Client: I have a nanobody against a carboxypeptidase regulatory-like domain-containing protein from a Flavobacteriales bacterium.

Target: MLRVLLFPFLFATAFLQAQTAKLDLLNSVQVQGFVSDSLTGKPVYDCLVEYYTIEGQRKAVSSVNEDGRYSMFIPVGKPFELRITKENGYCEMRRNVEAVPFGVKEFRKDLYLQPHALHP

Starting design: QVQLQESGGGSVQAGGSLRLSCVASGSISGFDLMDWYRQAPGKQRELVAGIASNGYIQYGDFVKGRFTISRDNAKNTVYLQMDSLKPEDTAVYYCAAVRGTPTRPAKRYWGHGTQVTVSS

Folding the sequences together gives this model.
């Protein structure tokens, strides 16, 4: 009796978890864009773009290529935060991004880094 | 606290191949991102390839399918297979690793570099 009840419950739980994981894969979008100097408009490479959940958990990191381009996969339907850092010459930047709608395959988000003040 | 050691550099004729290796102190499964960068004399350091902890791979546009990044967690090693090498690929190649905590921004750690020289 108890084993029979436990077995259907465990099977249903495993099925729900598998279905949820499949839905998460189908509900991700490629977020990509360019990182540029906010004053000059020139590409800023050699930096990191980090994806954080609104709960403050880092889930992914991208480097930036020679053209300033980054790319990563982020779940749709939830807001998120992007943080951009570079070792020298720029302030850390944080950008809150509203949820990308379901069904969107690619979403562009260009990012701009502010140079450190050269003269206060 | 993070140490990276590159190997596999050297001299090769145009059209040849090299395989670079990067061994990390500690487990590479704990890094958010493992990258290869290169820097030729008088040029800016540029991304060659990166592999994120979620398996996403990014290449510099100049790679054009000639290089392949991979990782072997059991050997704690990241590889760069470089095929169809050209003289303009001559540079010092650096391994880089990215790690952070939920409370600190991710930080990039650099290896010492390995020289690759491609003669015509």
């Amino acid at each position: 009796m108890l084993r029979v009840l436990l077995f259907p419950f465990l099977f249903a739980t495993a099925f729900l978890q598998a279905q949820t994981a499949k839905l998460d894969l189908l509900n991700s979008v490629q977020v990509q864009g360019f990182v540029s100097d906010s004053l000059t408009g020139k590409p800023v490479y050699d930096c990191l773009v980090e994806y954080y959940t609104i709960e403050g958990q880092r889930k992914a990191v991208s480097s930036v290529n020679e053209d300033g381009r980054y790319s990563m996969f982020i779940p749709v339907g939830k807001p998120f935060e992007l943080r951009i850092t570079k070792e020298n010459g720029y302030c850390e930047m944080r950008r809150n991004v509203e949820a990308v709608p379901f069904g969107v395959k690619e979403f562009r988000k260009d990012l701009y880094l502010q140079p450190h003040a050269l003269h206060p | 606290q993070v140490q990276l050691q590159e190997s596999g550099g050297g001299s090769v004729q145009a059209g040849g191949s090299l395989r670079l290796s990067c061994v990390a102190s500690g487990s590479i499964s704990g890094f958010d991102l493992m990258d290869w960068y290169r820097q030729a004399p008088g040029k800016q350091r540029e991304l060659v390839a990166g592999i994120a902890s979620n398996g996403y791979i990014q290449y510099g546009d100049f790679v054009k399918g000639r290089f392949t990044i991979s990782r072997d967690n059991a050997k704690n090693t990241v590889y760069l297979q470089m095929d169809s090498l050209k003289p303009e690929d001559t540079a010092v190649y650096y391994c880089a690793a990215v790690r952070g905590t939920p409370t600190r921004p991710a930080k990039r750690y650099w290896g010492h570099g390995t020289q690759v020289t491609v003669s015509s």

How does it sit?

Consultant: All structures here are computed, as is every verdict on binding; nothing is measured. Numbering runs sequentially along each chain, without an antibody scheme.

CDR1 and nearby framework residues cover the target's strand from Val61 to Ser63. CDR2 reaches target Ser62, Ser71 and Phe73, while CDR3 meets target Asp46, Leu48, Glu50 and Arg58. The framework also touches the target's loops at Tyr45, Asn65 and Glu66. This is our initial working design.

Client: What's tyrosine 56 to histidine likely to do to binding?

Consultant: Likely diminish it. In CDR2, Tyr56 hydrogen-bonds to target Ser71 and rests against Ser71 and Phe73. The mutant cannot be placed reliably, so its contacts are unknown. The smaller ring may fit less well in this setting.

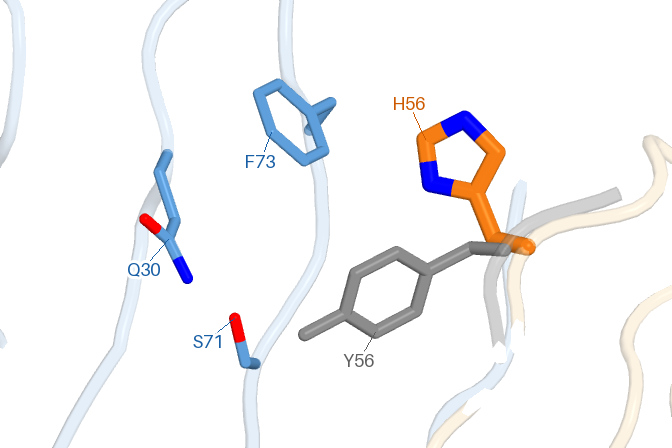
Tyrosine 56 to histidine, overlaid on the earlier pose, with the old side chain gray, the new one orange, and target Gln30, Ser71 and Phe73 blue. Throughout, dashed lines are the polar contacts of just the one model drawn; the text follows the consensus of the predictions, so the two can differ.

Client: Following aspartate 32 to serine and glycine 100 to alanine, how does binding compare with the working design?

Consultant: It is predicted to be worse. Asp32 in CDR1 forms a salt bridge with target Arg58 and touches Val61, while the backbone of Gly100 in CDR3 hydrogen-bonds to that same arginine. No dependable pose emerges. Lost charge or a more restricted backbone could be responsible.

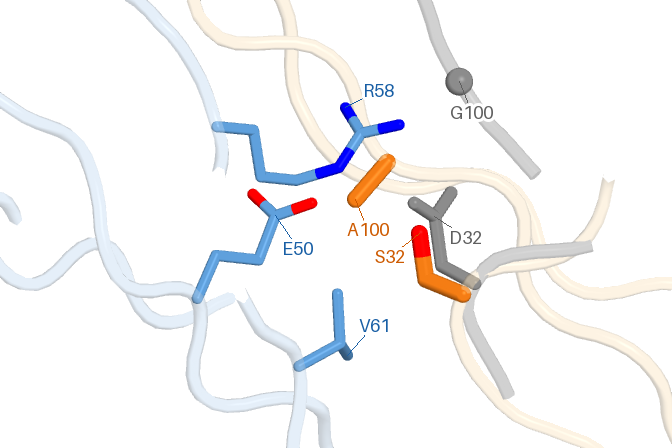
Aspartate 32 to serine and glycine 100 to alanine on the earlier pose, with target Glu50, Arg58 and Val61.

Client: Is complex formation favoured or disfavoured by proline 102 to threonine?

Consultant: Disfavoured, by prediction, with the placement uncertain. Pro102 in CDR3 only grazes target Gly56, so contacts explain little. Proline's rigidity may help shape the loop.

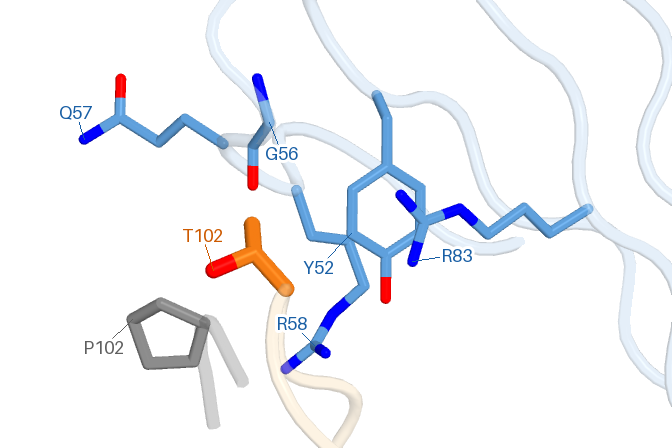
Proline 102 to threonine on the earlier pose, with target Tyr52, Gly56, Gln57, Arg58 and Arg83.

Client: I need something at least as good as the working design. Does aspartate 35 to isoleucine with alanine 52 to arginine clear that bar?

Consultant: No, it is predicted to fall short, and no clear binding arrangement appears. Asp35 in CDR1 hydrogen-bonds to target Ser63, which isoleucine's side chain cannot do. Ala52 in CDR2 brushes target Val61, where arginine might be crowded. Either substitution could be the cause.

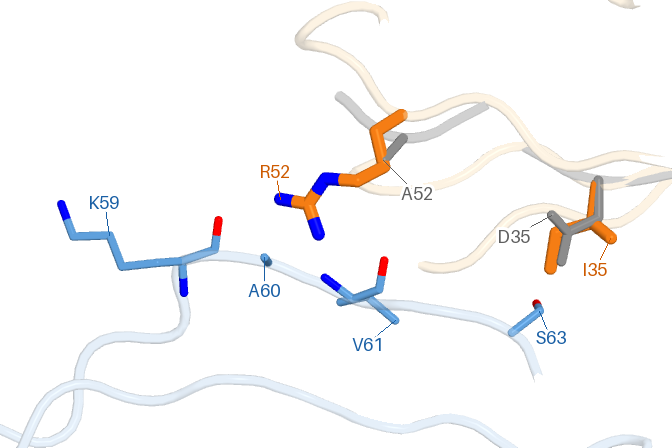
Aspartate 35 to isoleucine and alanine 52 to arginine on the earlier pose, with target Lys59, Ala60, Val61 and Ser63.

Client: If the working design acquires arginine 108 to isoleucine, which way would binding move?

Consultant: Downward, most likely. Arg108 in CDR3 forms a salt bridge with target Asp46, hydrogen-bonds to Ser63 and the backbone of Asp46 and Cys47, and lies against Leu48. The mutant's pose is unresolved, but a short hydrocarbon side chain cannot supply those polar interactions.

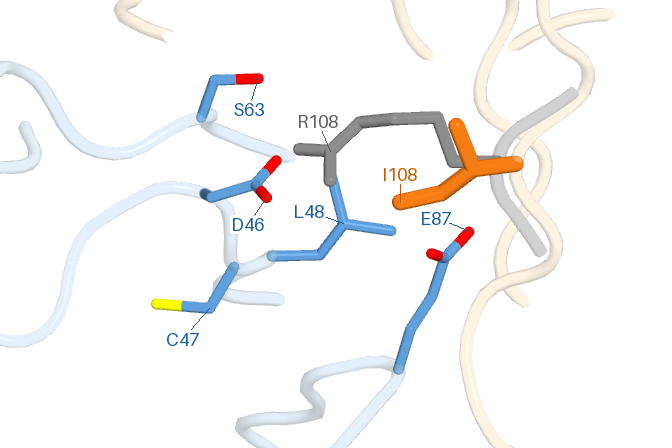
Arginine 108 to isoleucine on the earlier pose, with target Asp46, Cys47, Leu48, Ser63 and Glu87.

Client: What are alanine 106 to isoleucine and arginine 108 to leucine likely to do together?

Consultant: Likely weaken binding, again without a trustworthy pose. Ala106 in CDR3 touches target Glu50 and bonds to it through its backbone. Its replacement cannot be judged separately, since leucine, like isoleucine, removes Arg108's charge and hydrogen-bond donors.

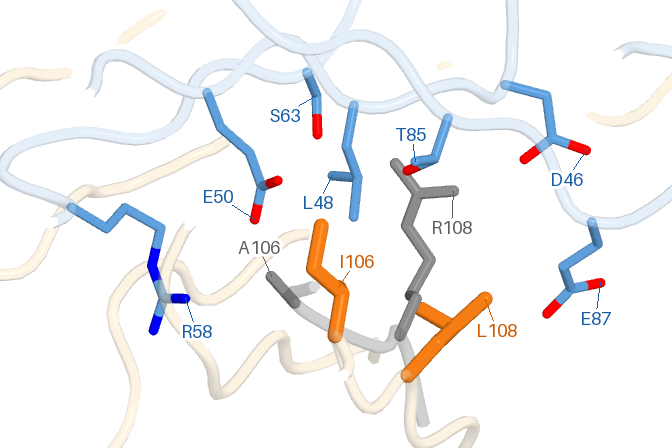
Alanine 106 to isoleucine and arginine 108 to leucine on the earlier pose, with target residues including Asp46, Leu48 and Glu50.

Client: How does the binder compare following aspartate 32 to threonine?

Consultant: It is expected to bind worse than the working design, and its position is uncertain. Threonine, like serine, is polar but neutral, which suggests that target Arg58 prefers a negatively charged partner.

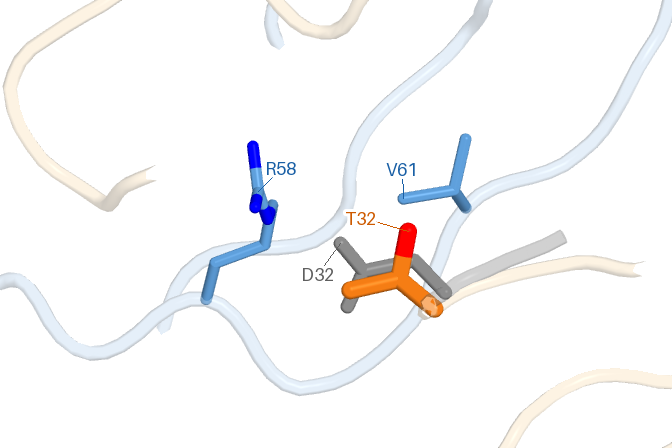
Aspartate 32 to threonine, with target Arg58 and Val61.

Client: Does aspartate 35 to arginine favour or disfavour the complex?

Consultant: The prediction disfavours it and settles on no reliable pose. A long, positive side chain replaces the short acceptor facing target Ser63. It may also repel the binder's Arg108, which bonds to the same serine.

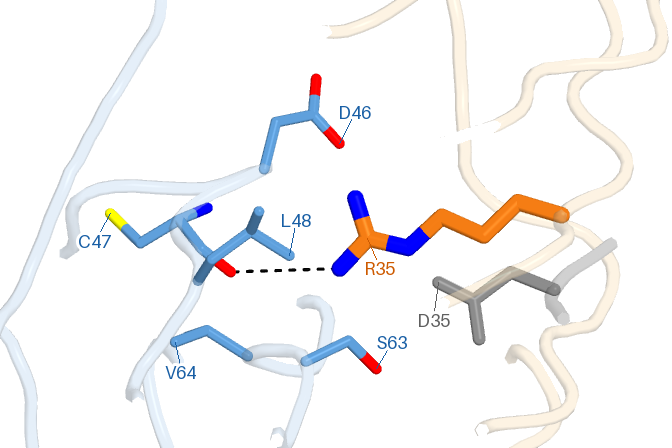
Aspartate 35 to arginine, with target Asp46, Cys47, Leu48, Ser63 and Val64.

Client: Does aspartate 35 to histidine with tyrosine 56 to serine at least match the working design?

Consultant: No, it likely falls short, with no convincing placement. It changes target Ser63's partner and removes the ring beside target Phe73, so the blame cannot be assigned.

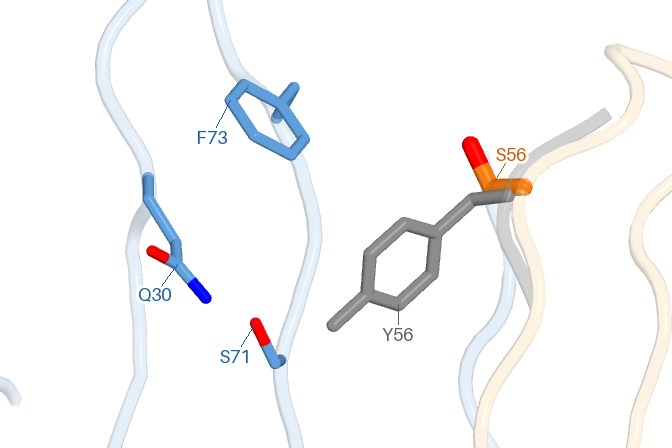
Tyrosine 56 to serine on the earlier pose, with target Gln30, Ser71 and Phe73.

Client: Suppose the working design acquires tyrosine 56 to lysine. Where does binding go?

Consultant: Most likely down. The pose is indeterminate, but a flexible, charged chain is plausibly a poor substitute for a flat ring against target Ser71 and Phe73.

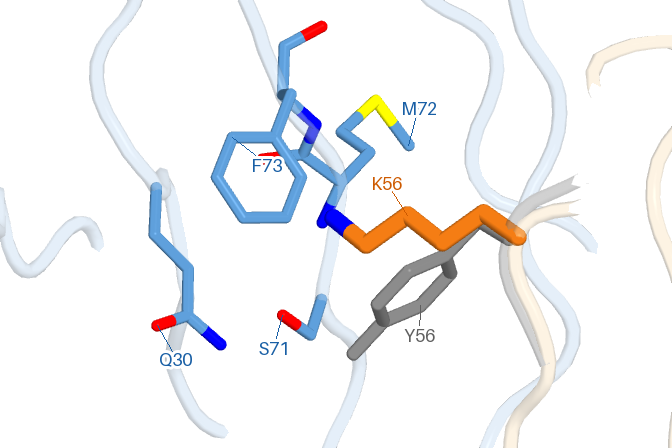
Tyrosine 56 to lysine on the earlier pose, with target Gln30, Ser71, Met72 and Phe73.

Client: What's glutamine 58 to methionine likely to do?

Consultant: Likely enhance binding, so this mutant becomes the working design. In CDR2, Gln58 hydrogen-bonds to target Ser62; Met58 instead settles against target Asn65, Arg69 and Tyr70. Binder Asn54 gains a hydrogen bond to the target's Phe73 backbone, and Tyr56 gains one to target Gln30, although Ala106 stops packing against target Glu50. A flexible, nonpolar side chain seems to seat CDR2 better.

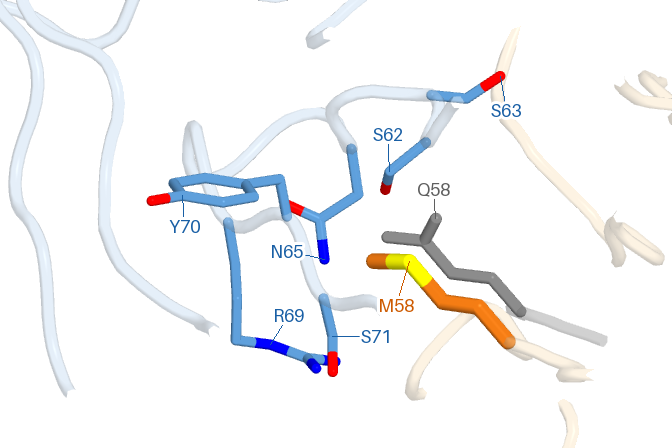
Glutamine 58 to methionine, with target Ser62, Ser63, Asn65, Arg69, Tyr70 and Ser71.

Client: Following arginine 104 to threonine, how does it compare with that working design?

Consultant: It is predicted to bind better, and the substitution is kept alongside Met58. Arg104 in CDR3 only skims target Tyr52 and Arg58, whereas Thr104 hydrogen-bonds to Arg58 through its backbone. Removing a positive charge may let the loop approach that arginine.

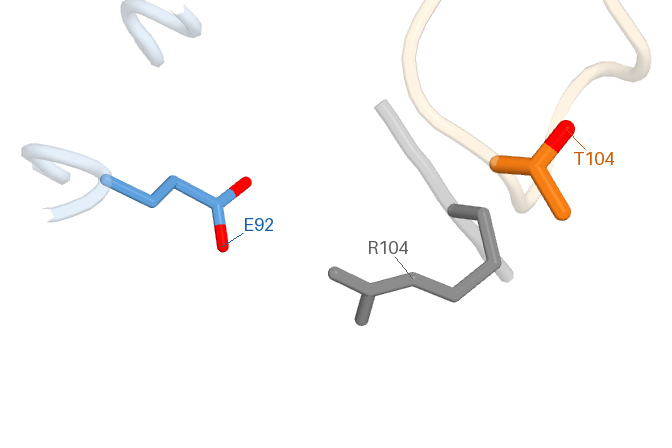
Arginine 104 to threonine, with target Glu92.

Client: Is complex formation favoured by tyrosine 56 to methionine, or disfavoured?

Consultant: Disfavoured, in the model. Met56 still lies against target Gln30, Ser71, Met72 and Phe73, but loses tyrosine's hydrogen bonds to Gln30 and Ser71. Elsewhere, binder Leu33, Tyr37 and Glu46 lose contacts with target Val61, Ser63 and Glu66, respectively. Packing alone appears insufficient here.

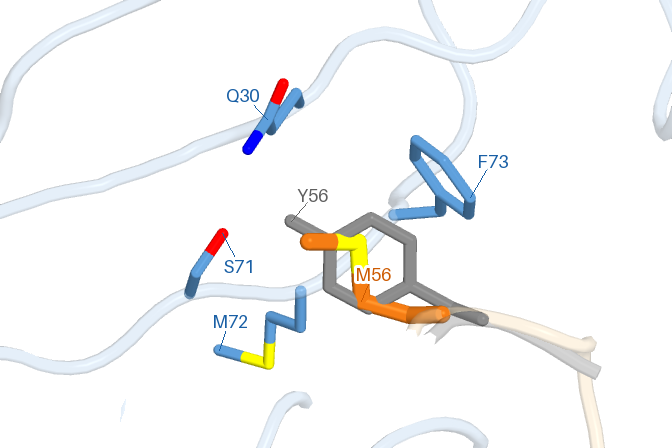
Tyrosine 56 to methionine, with target Gln30, Ser71, Met72 and Phe73.

Client: Is the tyrosine 59 to phenylalanine mutant at least as good as the working design?

Consultant: No, it is expected to fall short. Tyr59 in CDR2 hydrogen-bonds to target Arg69 through its backbone, while Phe59 keeps no consistent contact. Phenylalanine has the same backbone, so the contacts leave the hydroxyl's role unexplained.

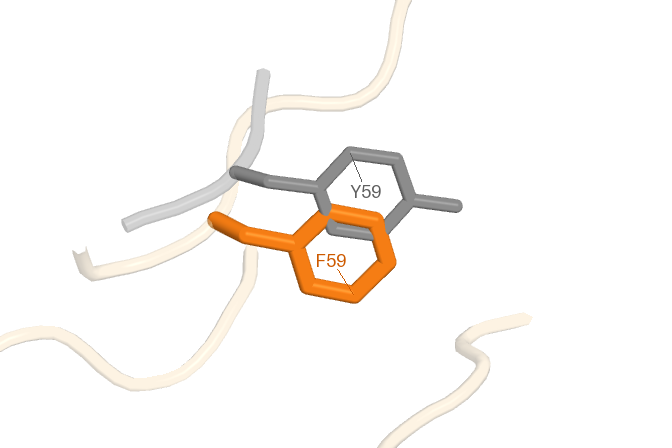
Tyrosine 59 to phenylalanine, with no target residue near enough to draw.

Client: If the working design acquires tyrosine 56 to phenylalanine, which way does binding move?

Consultant: Downward, most likely. The ring still meets target Ser71, Met72 and Phe73, but no longer touches Gln30, and the hydrogen bonds disappear. Only the hydroxyl is removed, which suggests that this position needs a polar group.

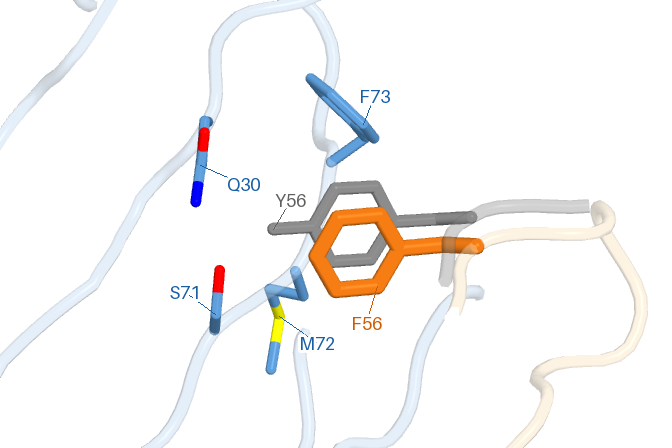
Tyrosine 56 to phenylalanine, with target Gln30, Ser71, Met72 and Phe73.

Client: What are tyrosine 56 to histidine and threonine 101 to isoleucine likely to do together?

Consultant: Likely enhance binding, and both join the working design. His56 gives up target Gln30 and Met72, but hydrogen-bonds to Ser71's side chain and backbone while resting against Ser71 and Phe73. In CDR3, Thr101's backbone bond to target Arg58 gives way to a glancing contact from Ile101.

Binder Arg45 gains packing against target Asp46, and binder Tyr59 and Asp61 gain hydrogen bonds to target Asn65. Binder Leu33 loses target Ser62 and Ser63, and Tyr37 loses its bond to Ser63. Neither substitution can take sole credit. Histidine alone fares worse in the starting design, so its value probably depends on the other changes.

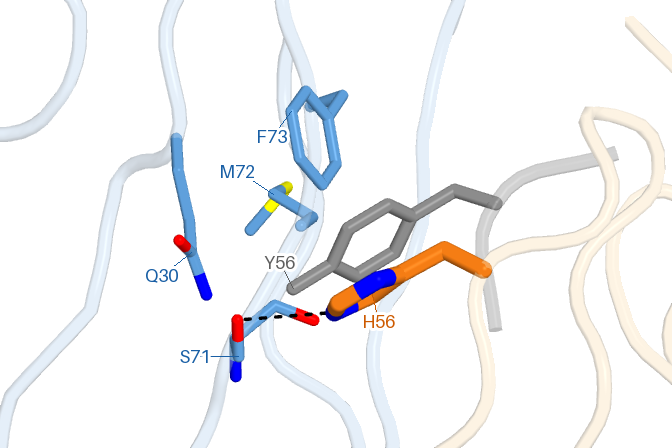
Tyrosine 56 to histidine, with target Gln30, Ser71, Met72 and Phe73.

Client: Which design comes out best overall?

Consultant: That one, carrying His56, Met58, Ile101 and Thr104. It is predicted to bind far better than the start, with a confidently modelled interface.

Final design: QVQLQESGGGSVQAGGSLRLSCVASGSISGFDLMDWYRQAPGKQRELVAGIASNGHIMYGDFVKGRFTISRDNAKNTVYLQMDSLKPEDTAVYYCAAVRGIPTTPAKRYWGHGTQVTVSS

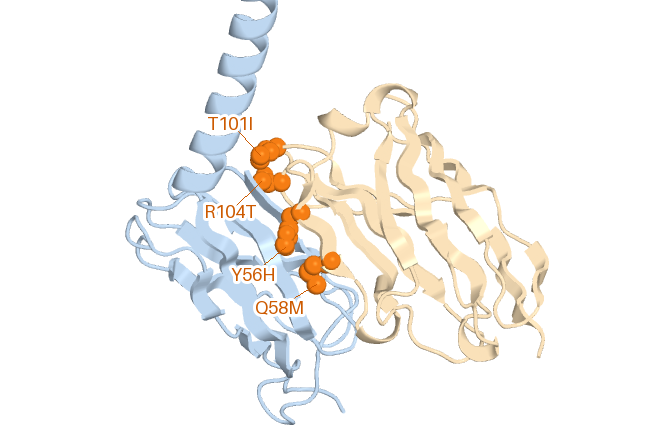
The final complex, with the target pale blue, the binder pale orange and the side chains that differ from the start as orange spheres.

Client: What does this target want from a binder?

Consultant: The predictions favour keeping a negative charge at binder position 32 for target Arg58, a short acceptor at 35 for target Ser63, and arginine at 108 for target Asp46 and Leu48. Those preferences come from mutants with uncertain poses, so the reasons are tentative.

In CDR2, they favour methionine at 58 against target Asn65 and Tyr70, and tyrosine at 59. Position 56 suits a ring that can hydrogen-bond to target Ser71 while packing against Phe73: tyrosine, or histidine in the company of the other retained substitutions. In CDR3, they favour proline at 102 and threonine over arginine at 104, with the loop's backbone bonding to target Arg58.

They argue against neutralising Asp32, putting arginine at 35, placing aliphatic side chains at 108, or using lysine or a nonpolar residue at 56.